# Designing a minibinder against dihydrofolate reductase

Target, dihydrofolate reductase: MSKMILCTDENYGIGCNNSIPWHSKADFEHFKEETVGRMIIMGYNTWKSLPKKPLPKRLNIVLVSRECDDIEKYSDDKNVMFLPEQCLPELIRLNPECVVIGGAKIYKSALPYVNEVIHSTVKGTYTCDTFVRFKDDKRVKLSRFESKTLSDGTIVDYYEIVHVYDDWVDAYQ

Starting binder: DEEDYEKKFMKMKIKILKKLFKALKKQKKPSKSKKFKKILKKAKKVLFKYMKELGFSDSSFDEEDRKLKE

In silico complex, binder last:
């Protein structure tokens, strides 16, 4: 089951100035449990924001729109591969156990192609400049099938994508 | 174990690029971007390096390696 995993505040904010305004150790451990041993797919801005890169014990796929120095810098690292952004639909289709980890552009592009959304909501509302309101996306129909509360009160909701409306496919041409 | 992950991921990279190139060859609207082609060519070089390291020999990959050196 291909997935996207994201953490938002109560207003669906995911970041501010390319950083996360909150800190949740519980959500970080949840993220590790959901991603270890898998292919993770991210955009270049998310890659740049990682404090430790590549994320260990995961195959880090970094989607880029142009060449960058990091392609050569990490060319010998077995845990990372750089690919064009245009590969995203085929990457998800060919790799049913992949996990999309952000950022906003990549989440929005991936949503019609993944099977599940794992959504952590931290308590409160923070100052954010970037949002992912995936439940309002008219391209898909979602159904929540599980919910749990982490030790710090963070709520984790699991959604299945139960339908993708065909008239939106042209958005990726 | 770290070695187990690295071997798994090298195999995943081979599978991804092999299938991805097949899918991209069938596109009726191929990407014409020079940036797209350059990024993919670099990914191919890394893939062929890992295939050689793992001892894989595939005539389709040998032909693609020859084309990349042109």
């Amino acid at each position: 089951m291909s997935k996207m995993i994201l953490c938002t505040d109560e207003n669906y904010g995911i970041g501010c100035n390319n950083s996360i305004p909150w800190h949740s150790k519980a959500d970080f451990e949840h993220f590790k449990e959901e991603t270890v041993g898998r292919m993770i797919i991210m955009g270049y801005n998310t890659w740049k924001s990682l404090p430790k890169k590549p994320l260990p014990k995961r195959l880090n796929i970094v989607l880029v729109s142009r060449e960058c120095d990091d392609i050569e810098k990490y060319s010998d690292d077995k845990n990372v591969m750089f690919l064009p952004e245009q590969c995203l639909p085929e990457l998800i289709r060919l790799n049913p156990e992949c996990v999309v980890i952000g950022g906003a552009k990549i989440y929005k592009s991936a949503l019609p192609y993944v099977n599940e959304v794992i959504h952590s909501t931290v308590k409160g509302t923070y100052t954010c400049d970037t949002f992912v309101r995936f439940k309002d996306d008219k391209r898909v129909k979602l159904s929540r099938f599980e919910s749990k509360t982490l030790s710090d009160g963070t709520i984790v909701d699991y959604y299945e994508i139960v339908h993708v409306y065909d008239d939106w496919v042209d958005a990726y041409q | 174990d770290e070695e187990d992950y690295e071997k798994k991921f090298m195999k995943m990279k081979i599978k991804i690029l092999k299938k991805l190139f097949k899918a991209l060859k069938k596109q009726k609207k191929p990407s014409k971007s020079k940036k797209f082609k350059k990024i993919l060519k670099k990914a191919k070089k890394v893939l062929f390096k890992y295939m050689k390291e793992l001892g894989f020999s595939d005539s389709s990959f040998d032909e693609e390696d020859r084309k990349l050196k042109e």

Every structure and binding outcome here is a computed prediction, not a measurement.

## Round 1

Problem: Explain what Lys19Glu/Leu20Thr in the binder does to predicted binding.

Solution: It enhances predicted binding and becomes the baseline. In the binder's first helix, Leu20 rests against target Leu83 and Cys87, whereas the smaller Thr20 meets target Glu90 and Leu91. Binder Glu19 only grazes target Leu94, where lysine packed. Binder Lys15 gains a hydrogen bond to that leucine's backbone, and binder Ile16 and Leu24 add packing, suggesting a better-seated helix.

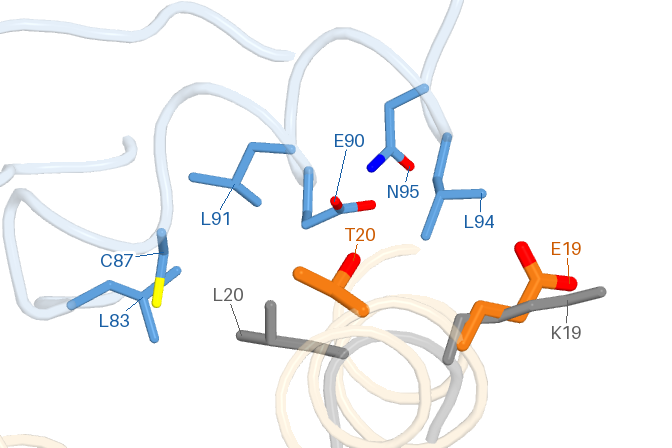
Lys19Glu/Leu20Thr near target Leu83, Cys87, Glu90, Leu91 and Leu94, with old side chains gray, new ones orange and target residues blue. Each close-up shows one of several predicted models, with close polar atoms joined by dashes; the text follows the consensus of the predictions, so the two can differ.

## Round 2

Problem: Is Ile16Gln/Lys42Arg expected to make the binder stick better?

Solution: No, predicted binding is far worse. In the baseline, binder Ile16 lies against hydrophobic target Met39, Met81 and Leu91, while Lys42, in the binder's second helix, forms salt bridges with target Glu67 and Glu72. The variant cannot be placed reliably, so its contacts cannot show which substitution is responsible.

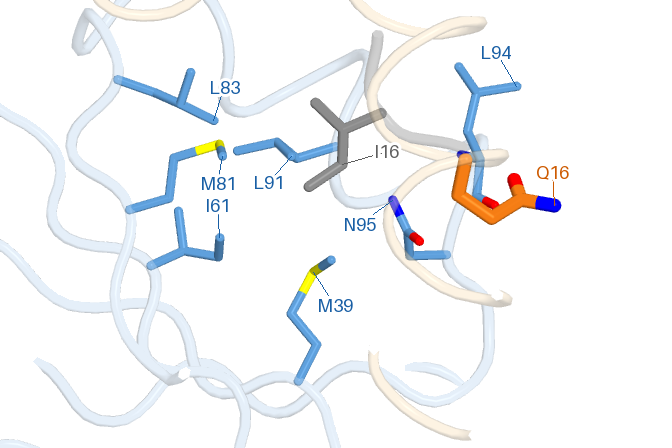
Ile16Gln near target Met39, Met81 and Leu91.

## Round 3

Problem: A quick check on Leu24Trp/Ile39Met: predicted gain, loss or wash?

Solution: A large loss. Binder Leu24 packs against target Cys87 and Glu90, but tryptophan finds no stable partner. Binder Met39 keeps target Val64 and Pro84 and reaches Ile71, yet gives up Arg66, Glu67 and Leu83. Compact, branched side chains may fit these surfaces better.

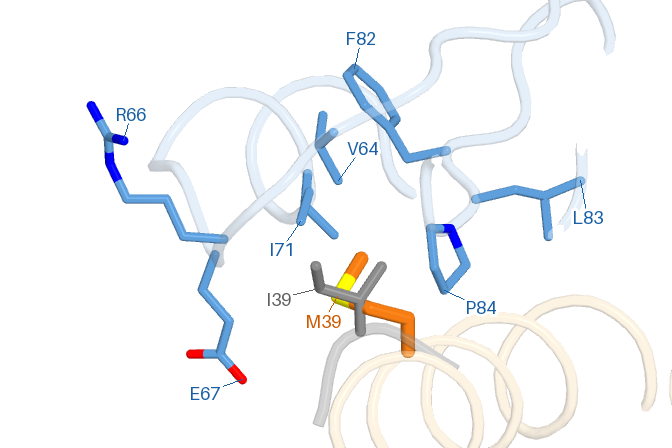
Ile39Met near target Val64, Ile71, Leu83 and Pro84.

## Round 4

Problem: Does Tyr5Phe/Glu19Ser improve or worsen predicted binding?

Solution: It worsens it greatly. Binder Phe5 lacks tyrosine's hydroxyl but still covers target Gly37 and Lys57, and binder Ser19 sits against target Leu94, so the local contacts explain little. The cost may lie nearby: binder Thr20 and Leu24 both lose target Glu90, and Leu24 also loses target Cys87.

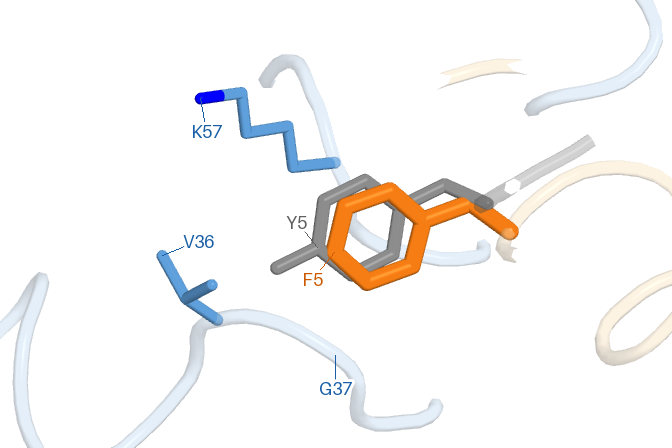
Tyr5Phe near target Val36, Gly37 and Lys57.

## Round 5

Problem: Say plainly whether Glu6Asp/Met10Glu helps or harms predicted binding.

Solution: It harms it severely. In the baseline, binder Glu6 leans on Lys78 in a target loop, and binder Met10 brushes it. Acids might seem suited to that lysine, yet no dependable complex emerges. Aspartate's poor helix propensity or the added charge could be responsible.

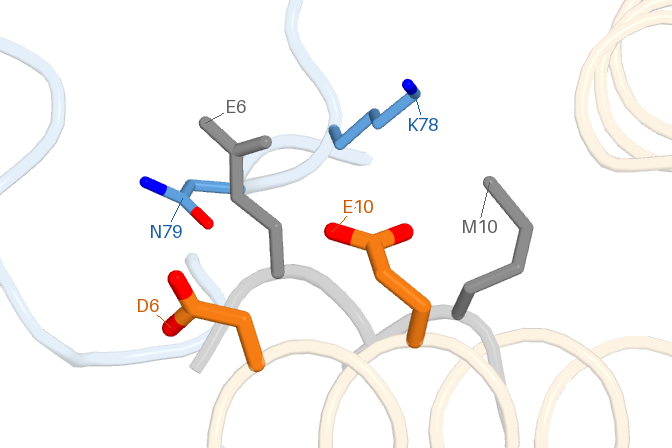
Glu6Asp/Met10Glu laid onto the baseline's pose, near target Lys78 and Asn79.

## Round 6

Problem: Explain how Lys35Glu/Lys38Gln affects predicted binding.

Solution: It leaves it about unchanged, and the baseline stays. On the binder's second helix, Lys35 skims target Ser65 and Arg66, and glutamate skims only Ser65. Binder Gln38 loosens the contact with target Glu67. These lysines appear to contribute little.

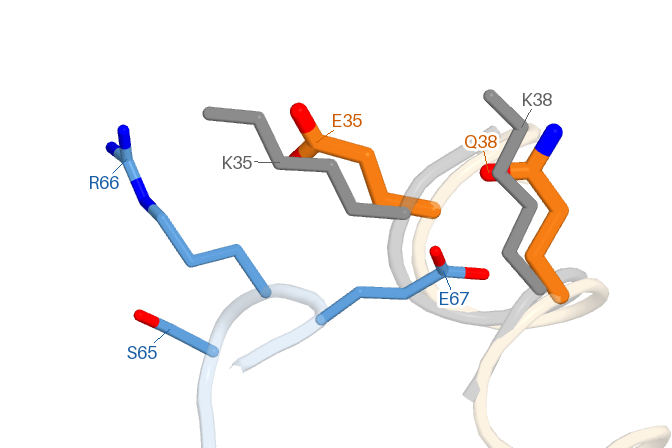
Lys35Glu/Lys38Gln near target Ser65, Arg66 and Glu67.

## Round 7

Problem: In your view, does Lys38Arg/Tyr50Lys give a better predicted hold on the target?

Solution: No, predicted binding is worse. Binder Arg38 adds a salt bridge to target Glu67. However, binder Tyr50 packs against target Asp76 and hydrogen-bonds to the backbone of Ser75, Asp76 and Asp77, whereas lysine merely grazes target Lys78. Losing the ring's grip on this loop probably outweighs the new charge pairing.

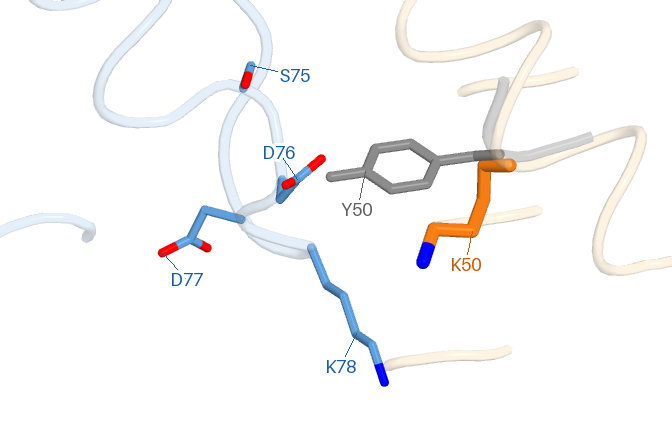
Tyr50Lys near target Ser75, Asp76, Asp77 and Lys78.

## Round 8

Problem: Is Phe9Glu/Ile39Trp a predicted gain, loss or wash?

Solution: A large loss, with no trustworthy placement of the binder. In the baseline, binder Phe9 spans target Gly37, Lys57, Arg58, Leu59 and Asn79, and binder Ile39 nestles by target Val64, Leu83 and Pro84. A charge at the first site or a bulky ring at the second could disrupt that packing.

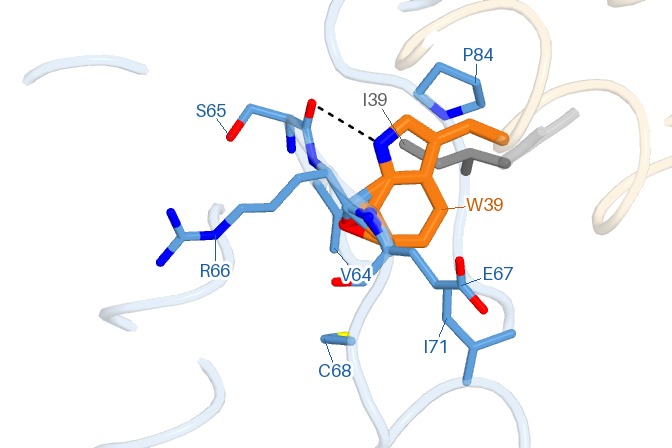
Ile39Trp near target Val64, Arg66, Glu67 and Pro84.

## Round 9

Problem: Can you tell whether Glu6Ile/Phe9Leu improves or worsens modelled binding?

Solution: It worsens it. Binder Ile6 retains the contact with target Lys78. Binder Leu9 keeps target Leu59 and Asn79 and adds Lys78, but loses Gly37, Lys57 and Arg58. Binder Tyr5 and Lys8 also let go of target Gly37, suggesting that the broad phenyl ring helps seat this end of the helix.

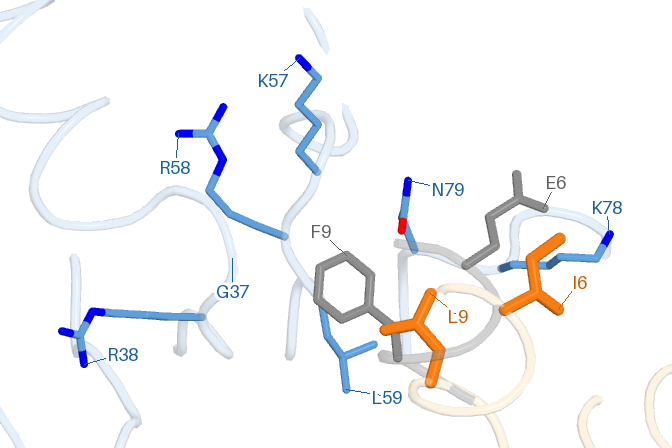
Glu6Ile/Phe9Leu near target Gly37, Lys57, Leu59 and Lys78.

## Round 10

Problem: Put plainly, does Leu24His/Val46Leu help or harm predicted binding?

Solution: It harms it. Leu46, in the binder's second helix, touches target Ser75 as valine does. The more polar binder His24 fails to hold target Cys87 and Glu90, and binder Thr20 also loses that glutamate. This echoes round 3 and points toward position 24, though neither round isolates it.

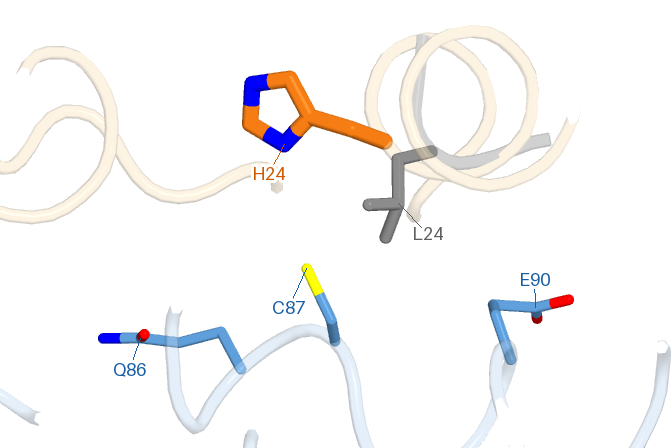
Leu24His near target Gln86, Cys87 and Glu90.

## Round 11

Problem: Explain the predicted effect of Glu2Gln/Glu6Ala on binding.

Solution: Predicted binding is essentially unchanged, so the baseline stands. Binder Glu2 only brushes target Lys57 and Asn79, and binder Glu6 rests on target Lys78. Neither replacement keeps a lasting contact, so these acids near the start of the first helix look dispensable.

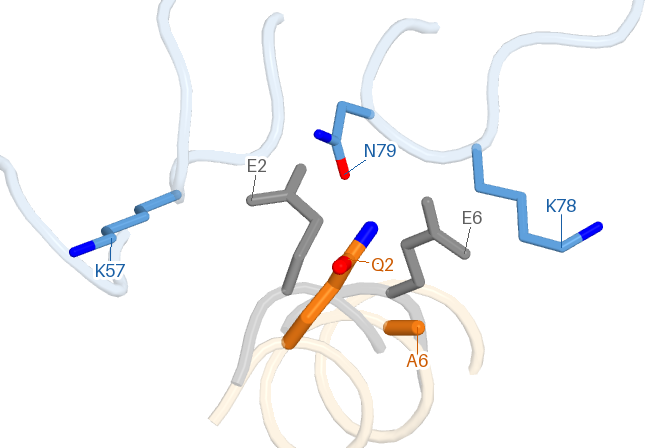
Glu2Gln/Glu6Ala near target Lys57, Lys78 and Asn79.

## Round 12

Problem: Would you expect Phe9Ala/Thr20Tyr to make the binder stick better?

Solution: No, predicted binding is much worse, and the binder's position becomes uncertain. Alanine removes the binder ring that covers target Gly37 and Leu59, while tyrosine adds bulk where binder Thr20 meets target Glu90 and Leu91. A gap, crowding or both could account for the result.

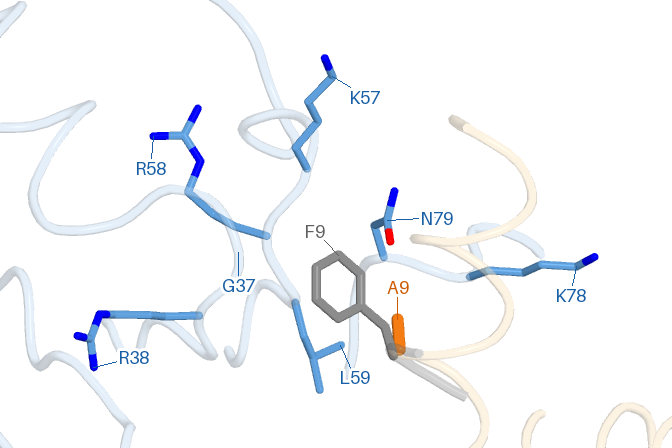
Phe9Ala near target Gly37, Lys57, Arg58 and Leu59.

## Round 13

Problem: A quick check on Lys13Leu/Tyr50His: predicted gain, loss or wash?

Solution: A large gain, and this becomes the baseline. Binder Leu13 keeps target Leu59 but gives up lysine's contact with target Met81 and its hydrogen bonds to the backbone of Asp77, Lys78 and Val80. Binder His50 retains packing on target Asp76 and the backbone bond to Ser75, drops the other backbone bonds and adds packing on Lys78. Binder Ile16, Glu19 and Thr20 gain packing on target Asn95, Leu94 and Cys87, respectively.

Leucine may spare the cost of burying a charge beside a hydrophobic strand, while histidine preserves a ring against the loop. Their contributions cannot be separated.

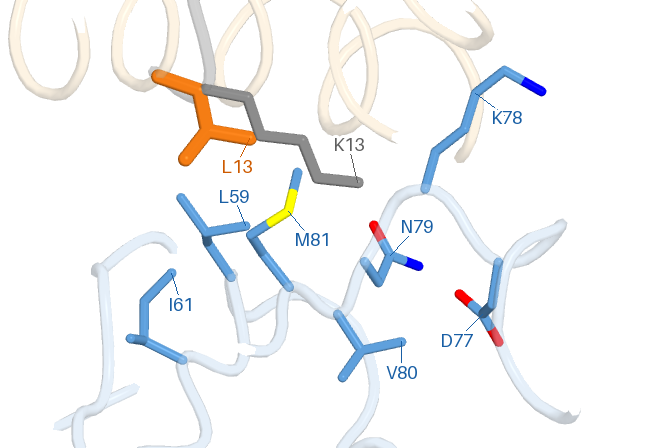
Lys13Leu near target Leu59, Lys78, Val80 and Met81.

## Round 14

Problem: Does Ile16Gln/Lys38Arg improve or worsen predicted binding?

Solution: It improves it, and both substitutions join the baseline. Binder Ile16 packs against target Leu91, Leu94 and Asn95; glutamine keeps Leu91 and hydrogen-bonds to target Glu90 and Asn95. Binder Thr20 trades packing for a hydrogen bond to target Glu90, and binder Arg38 adds a salt bridge to target Glu67.

These polar pairings plausibly supply the gain. Each substitution appears earlier in a losing pair, so the accompanying change or the surrounding sequence seems to matter.

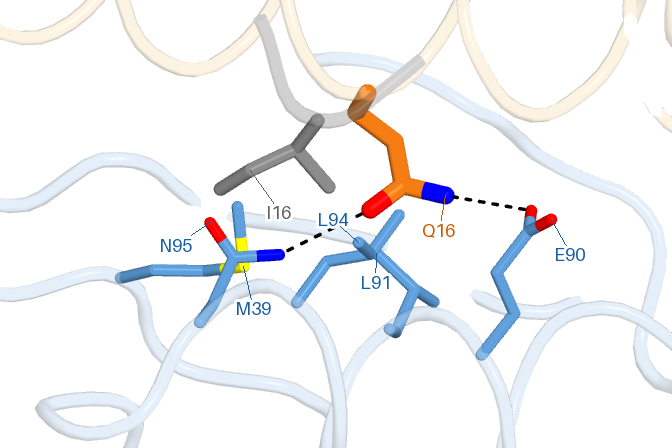
Ile16Gln near target Glu90, Leu91, Leu94 and Asn95.

## Round 15

Problem: Say plainly whether Leu17Tyr/Lys42Arg helps or harms computed binding.

Solution: It harms it greatly. Binder Leu17 scarcely reaches target Leu83, while tyrosine meets target Leu59 and Met81 and hydrogen-bonds to the Lys78 backbone. Binder Arg42 keeps target Glu67 and Ile71, adding a salt bridge to Glu72 and a backbone bond to Cys68. However, the binder shifts, and its Tyr5, Lys8 and Phe9 all lose target Gly37. The new contacts seem to come at the expense of the overall fit.

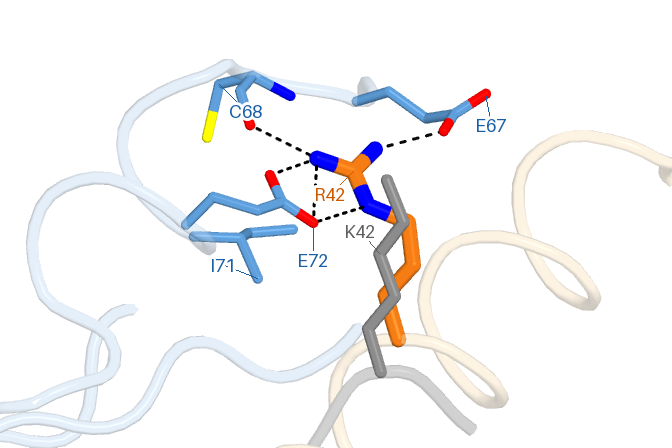
Lys42Arg near target Glu67, Cys68, Ile71 and Glu72.

## Round 16

Problem: Explain what Leu17Tyr/Ile39Phe does to predicted binding.

Solution: It impairs it sharply, leaving no reliable bound arrangement. Aromatic rings replace binder Leu17, near target Leu83, and binder Ile39, which fits among target Val64, Arg66, Glu67, Leu83 and Pro84. Either ring may be too large for the helices to settle.

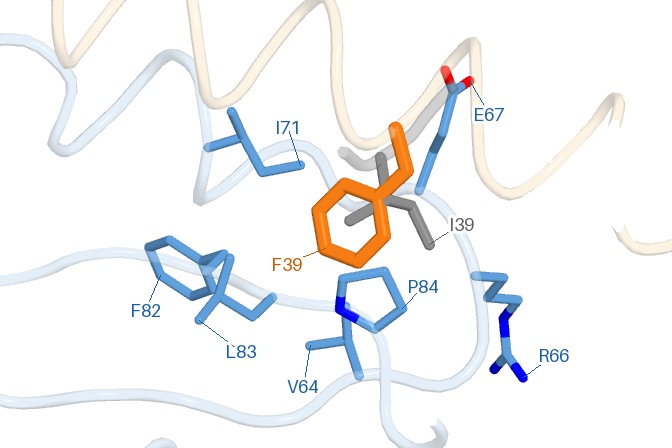
Ile39Phe near target Val64, Glu67, Leu83 and Pro84.

## What this target wants from a binder

The best design is the round 14 baseline, which carries Lys13Leu/Ile16Gln/Lys19Glu/Leu20Thr/Lys38Arg/Tyr50His and is predicted to bind far better than the start.

Final binder: DEEDYEKKFMKMLIKQLKETFKALKKQKKPSKSKKFKRILKKAKKVLFKHMKELGFSDSSFDEEDRKLKE

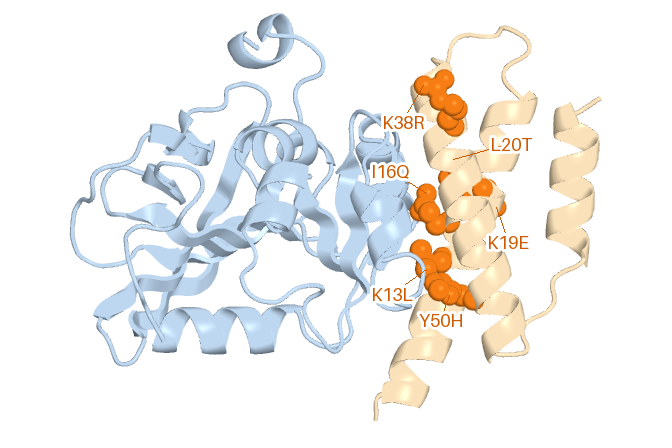
The whole final complex, with the target pale blue, the binder pale orange and side chains that differ from the start as orange spheres.

On the binder's first helix, the predictions favor aromatic Phe9 against target Gly37 and Lys57 through Leu59, supported by binder Tyr5 and Lys8. Next comes hydrophobic binder Leu13 against target Leu59 and Met81, then polar binder Gln16 and Thr20, both hydrogen-bonding to target Glu90.

On the second helix, they favor branched binder Ile39 against target Val64, Leu83 and Pro84, with positive binder Arg38 and Lys42 pairing with target Glu67. A hydrogen-bonding ring at binder position 50 suits the target loop from Ser75 to Lys78, where binder Lys49 and Glu53 add salt bridges. Binder positions 2, 6 and 35 appear more tolerant.

The predictions disfavor variants that replace binder Phe9, enlarge Ile39, put rings at 17 or 24, or carry Arg42 or Lys50, as well as Tyr5Phe/Glu19Ser and Glu6Asp/Met10Glu. Because every substitution is tested in a pair, preferences at single positions remain inferences. Overall, the predictions favor keeping both helices seated over adding contacts at any one site.